Engineer: The target is a bacterial GYD domain-containing protein: MATYIILSKLGPHAFETPDGLKGIATLVREKLRKECPKATWVQSYGCMGSYDVVDIVESDDPQQIEKAVMIIRALGRSTTETLLATPWDEFLKAL

The starting nanobody, numbered sequentially along its chain, is: QVQLVESGGGLVQAGGSLRLSCAASGFDVEDADNHWYRQAPGKEREWVAAILDDDDYIHYADSVKGRFTISRDNAKNTVYLQMNSLKPEDTAVYYCNVRLDEDEGYQKRYWGQGTQVTVSS

In silico complex, binder last:
Amino acid sequence: MATYIILSKLGPHAFETPDGLKGIATLVREKLRKECPKATWVQSYGCMGSYDVVDIVESDDPQQIEKAVMIIRALGRSTTETLLATPWDEFLKAL
Amino acid sequence: QVQLVESGGGLVQAGGSLRLSCAASGFDVEDADNHWYRQAPGKEREWVAAILDDDDYIHYADSVKGRFTISRDNAKNTVYLQMNSLKPEDTAVYYCNVRLDEDEGYQKRYWGQGTQVTVSS
């Protein structure tokens, strides 16, 4: 089981109204649930700054994360960066 | 409180069949994403199958496609794994698991205690 951090930037025309964003978020969420059964969205954040959305995702299959990223990019009209993450205390213990 | 209790494991000869059951409480199986996982001795736990809250979405690992069938009985609040054409490589502890949605942005997984399946050659 590994942790991934998906950093997303919404495209300039991803939505035109607040209700439009909610609609896209719902569509993307449902598609991810159906297509990525081996991934778990542990937490998601709306952000100020360089990224608009941060998702914390767990999976034991990296291909689930690759698929999730492509769904977010296509249906969410977004760009993404993805980090493989380890809890800090666990990271230190492995040294 | 969410609880999952597996049953139906045991010893079976290669080529045989078993049906595992996962009795659920604290949620309705028809409204949840239900999974089976397995863990062989000395190996990482691996995903086996899923039946999502949409009846049209059933997924299997390649290693079990065509041999295993996941299903649920909403009236009994129970998820099943029918395992046919069993191989020694299927020997593992089998766990049921549920992926539940919270409000926006959260999912959480709950695990059963596991049931042992042993396939002899």

Analyst: None of these binders has been made or tested, so all structures and binding effects are predictions.

Engineer: Would the R99P variant outcompete the starting nanobody for the target?

Analyst: No, it is predicted to lose badly. R99, in CDR3, hydrogen-bonds to the target backbone at R33, C36, P37 and A39, and rests against P37. Proline can donate none of those bonds, which may be why no reliable binding pose emerges.

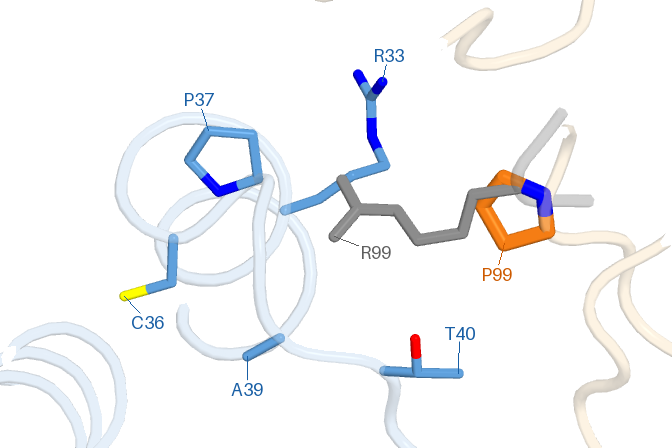
R99P near target R33, C36, P37, A39 and T40, with the old side chain gray, the new one orange and target residues blue. In every panel, a dashed line is a polar contact in that particular model; some don't hold up in repeat predictions, and the text doesn't count them.

Engineer: Does binding get worse or better with D33N/Y57E?

Analyst: Much worse, by prediction, with no dependable pose. D33 in CDR1 forms a salt bridge with target R33, and Y57 in CDR2 lies against target K34. The mutations remove the first residue's charge and the second's ring, so either could be responsible.

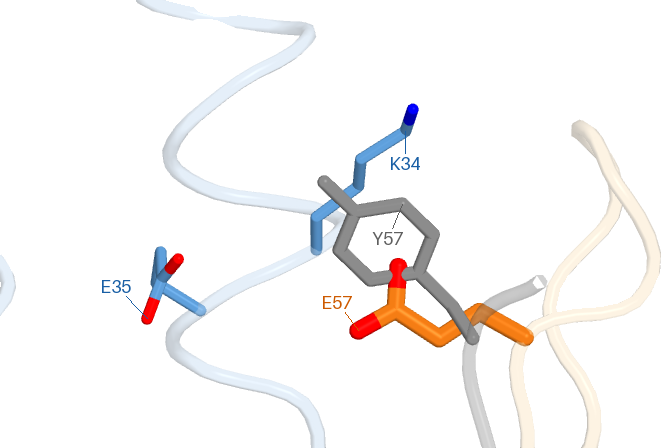
Y57E with target K34 and E35.

Engineer: Is binding gained or reduced with D33Y?

Analyst: Sharply reduced in the prediction, and the placement is uncertain. Tyrosine is bulkier and cannot form the salt bridge with target R33, suggesting that a small acid suits this spot.

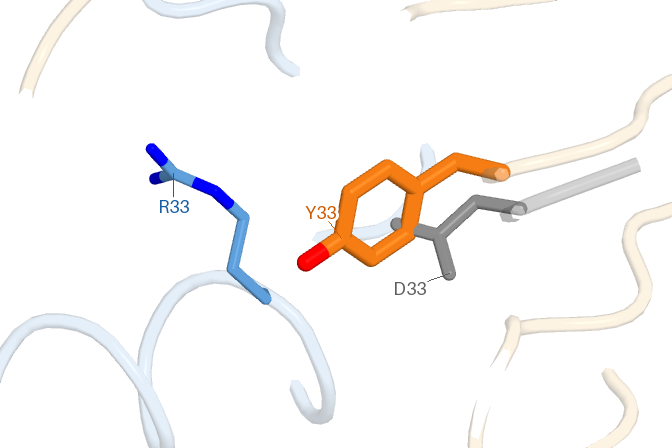
D33Y beside target R33.

Engineer: Can I order R109E without worrying about losing binding?

Analyst: No, predicted binding drops steeply, with no convincing pose. R109 in CDR3 hydrogen-bonds to target T40 and the backbone of target P37. Glutamate reverses the charge and cannot donate to a backbone carbonyl.

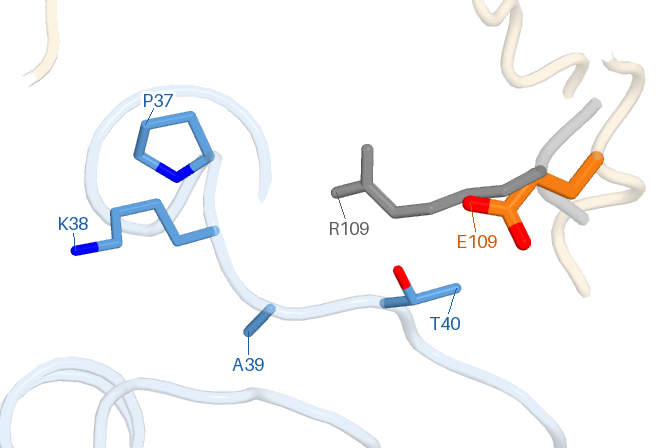
R109E with target P37, K38, A39 and T40.

Engineer: Which direction does affinity move with G105S?

Analyst: Predicted affinity stays about where it is. G105 in CDR3 only grazes target R29 and W41. Serine makes a backbone-to-backbone hydrogen bond with target S44, for no evident benefit.

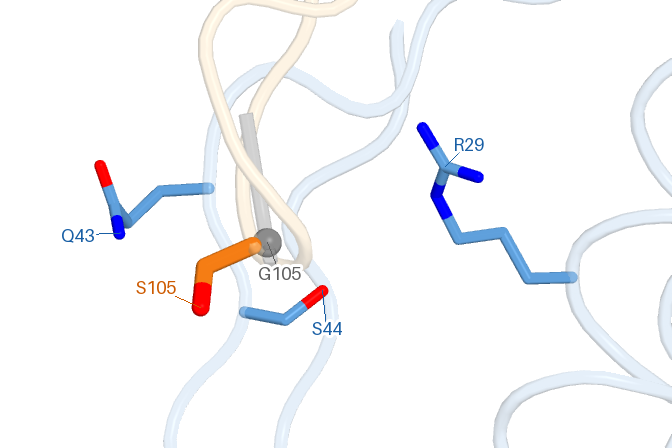
G105S near target R29, Q43 and S44.

Engineer: Is R109T a help, a hindrance or neither?

Analyst: A predicted hindrance, though milder than R109E, and the pose is again uncertain. Threonine is probably too short to replace arginine's bonds to target P37 and T40, so charge reversal seems only part of the earlier problem.

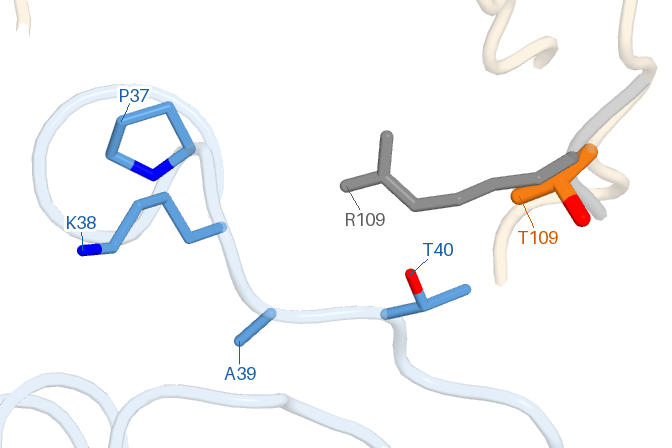
R109T laid onto the earlier design's pose, with target P37, K38, A39 and T40.

Engineer: Would Y106R outcompete the parent sequence?

Analyst: Yes, it is predicted to. Y106 in CDR3 touches and hydrogen-bonds to target Q43. Arginine gives up that bond but lies along both V42 and Q43, so broader contact with this target strand may matter more. Y106R joins the parent sequence.

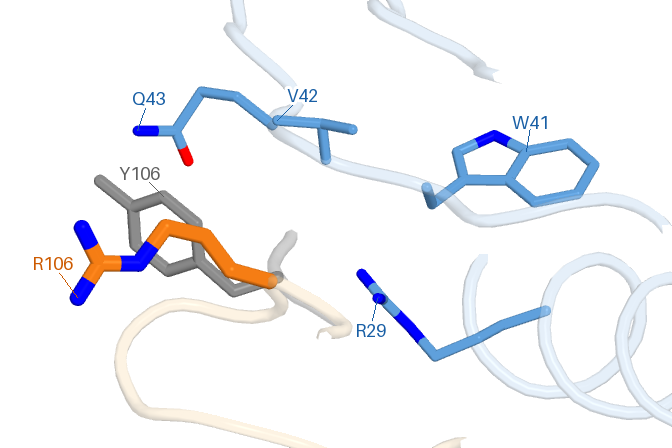
Y106R with target R29, W41, V42 and Q43.

Engineer: Does binding get worse or better with L52D/Y57E?

Analyst: Worse, as modelled. Both original CDR2 residues nestle against target K34. D52 and binder D55 now form salt bridges with that lysine, but E57 finds no lasting contact. Binder D33 loses its bridge to target R33, and binder H59 and R99 lose contacts with target P37. The new charge pairs apparently cannot repay those losses.

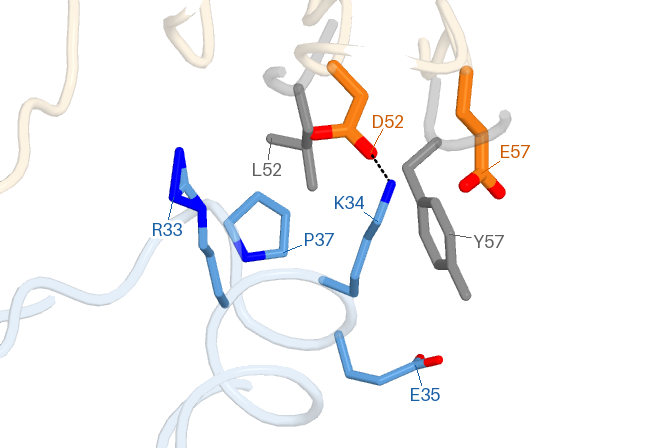
L52D/Y57E with target R33, K34, E35 and P37.

Engineer: Is binding gained or reduced with H59Q/G105Y?

Analyst: Neither; it is predicted to be about the same. In CDR2, glutamine keeps histidine's hydrogen bond to the target K34 backbone but stops touching target P37. Y105 only brushes the target, losing the backbone bond to target R29 that G105 makes in this parent. Framework W47 picks up target P37 and binder R109 bonds to the target A39 backbone, perhaps compensating.

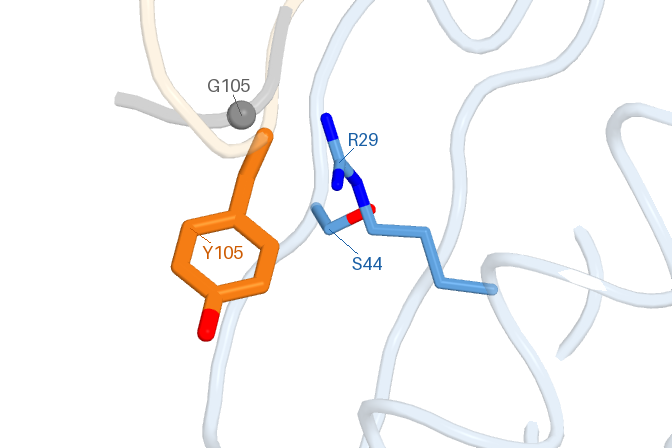
G105Y near target R29 and S44.

Engineer: Can I order Y57F without losing binding?

Analyst: Yes, predicted binding holds steady. Phenylalanine sits against target K34 as tyrosine does, so the hydroxyl looks dispensable in this parent.

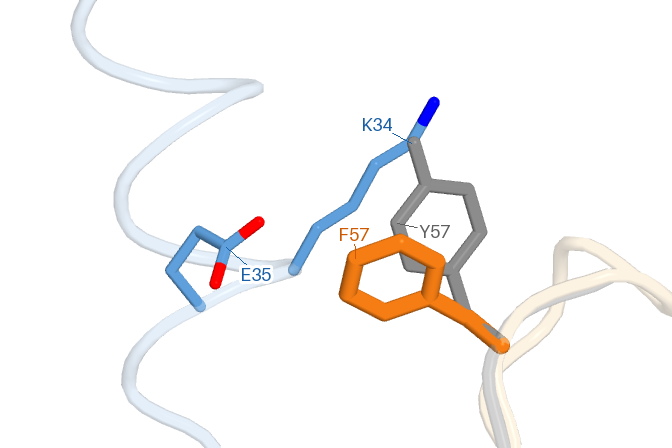
Y57F with target K34 and E35.

Engineer: Which way does affinity move with Y57I/R99V?

Analyst: Far downward, by prediction. I57 keeps the contact with target K34, but V99 hardly reaches target T40 and makes none of arginine's backbone bonds. Binder R109 also loses its bond to target P37, while binder D54 pairs with target R33 near the like-charged E30. Given R99P, valine is the likelier cause, though this pair cannot prove it.

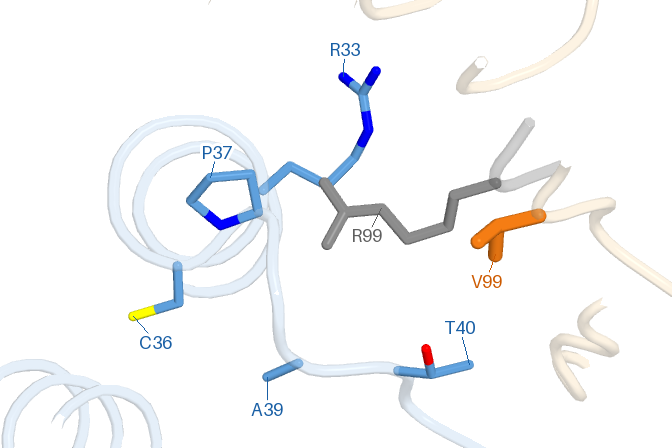
R99V with target R33, C36, P37, A39 and T40.

Engineer: What is your verdict on D53R?

Analyst: A predicted help. D53 in CDR2 forms a salt bridge with target R33, whereas arginine lies against that residue despite their shared positive charge. Arginines can stack, and target E30 nearby might favor losing an acid, but the contacts don't clearly explain the gain. D53R is carried forward alongside Y106R.

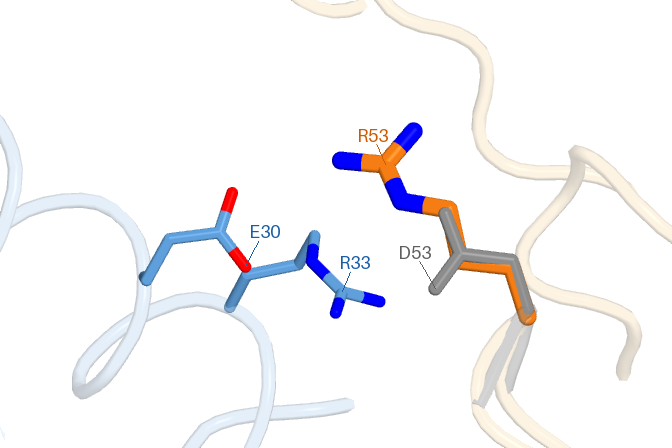
D53R with target E30 and R33.

Engineer: Would Y57F/G105R outcompete the parent sequence?

Analyst: No, it is expected to lose. F57 still touches target K34 but lacks the hydrogen bond to target E35 that Y57 makes in this parent. R105 leans on target S44, and binder E104 takes over the backbone bond to target R29. Y57F was neutral earlier, which points toward G105R, but the changed parent leaves that uncertain.

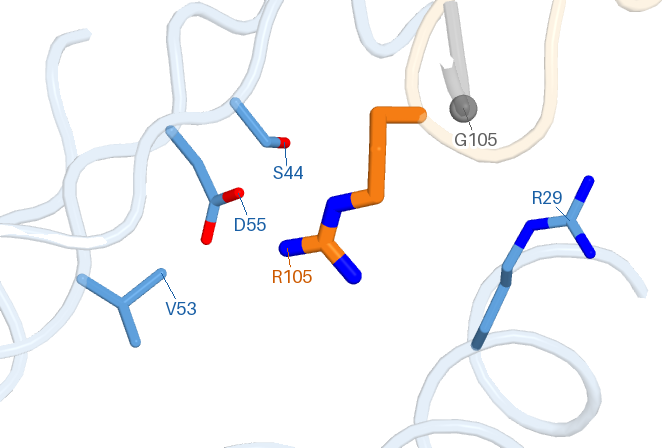
G105R with target R29, S44, V53 and D55.

Engineer: Does binding get worse or better with R99Y?

Analyst: Far worse in the prediction, with no trustworthy pose. Tyrosine is large, but its lone hydroxyl presumably cannot reproduce arginine's spread of bonds to the target backbone from R33 to A39.

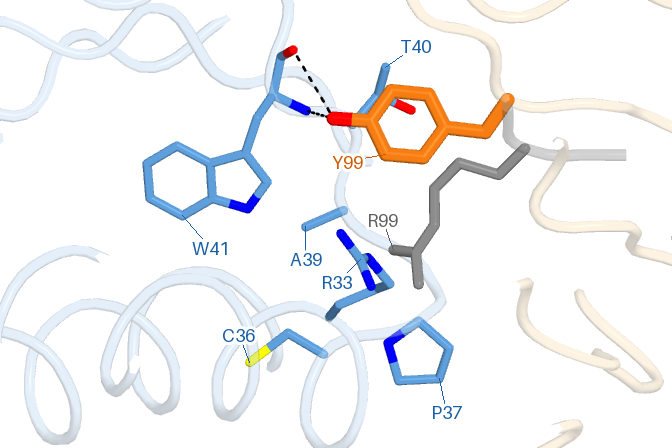
R99Y with target R33, C36, P37, A39, T40 and W41.

Engineer: Is binding gained or reduced with Y57I/H59Y?

Analyst: Gained, according to the prediction. I57 stays against target K34 but drops the bond to target E35. Y59, like histidine, bonds to the target K34 backbone and touches P37. Binder R99 gains contact with target R33, while binder D54 loses its bridge to K34. The fit may be snugger, but neither mutation can be credited alone. Both join the parent sequence.

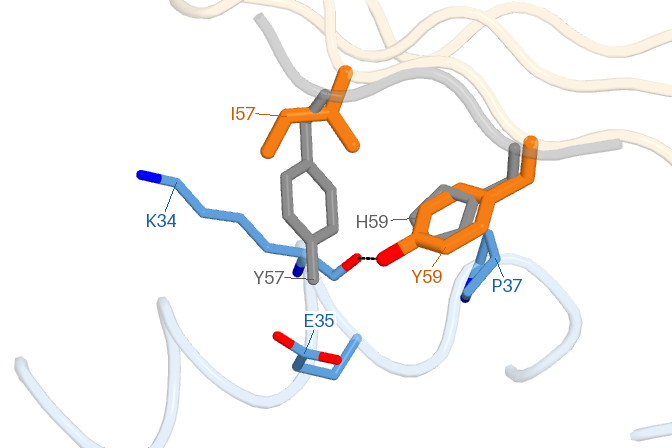
Y57I/H59Y with target K34, E35 and P37.

Engineer: Can I order G105A without losing binding?

Analyst: Yes, predicted binding is about unchanged. Alanine trades glycine's backbone bond to target R29 for one with target S44, apparently an even exchange. The parent sequence keeps glycine.

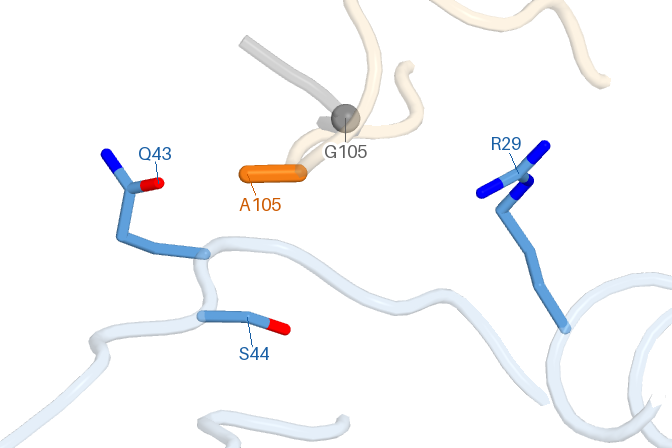
G105A near target R29, Q43 and S44.

Engineer: Which design comes out best overall?

Analyst: D53R/Y57I/H59Y/Y106R, which has a confidently modelled interface and is predicted to bind far better than the start: QVQLVESGGGLVQAGGSLRLSCAASGFDVEDADNHWYRQAPGKEREWVAAILRDDDIIYYADSVKGRFTISRDNAKNTVYLQMNSLKPEDTAVYYCNVRLDEDEGRQKRYWGQGTQVTVSS

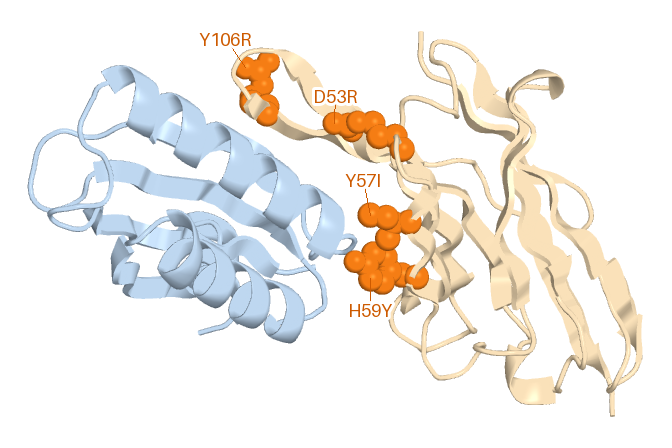
The final complex, with the target pale blue, the binder pale orange and the side chains that differ from the start as orange spheres.

Engineer: What does this target want from a binder?

Analyst: The predictions favor long hydrogen-bond donors against the target's helix end and following loop, from R33 to T40. That means arginine at binder 99 and 109, where every replacement tried fares worse. Beside target R33, they favor aspartate at binder 33 and arginine at 53.

Around target K34 and P37, they favor nonpolar contact from binder L52, I57 and Y59, with the last two supported only as a pair. Along the target strand, binder Q107 bonds to the W41 backbone, though it is never varied, and arginine at 106 covers V42 and Q43. Binder 105 tolerates small residues without gaining from them.

The predictions argue against replacing R99, R109 or D33, against acids at both 52 and 57, and against combining F57 with R105. A new salt bridge alone is no assurance of a better design.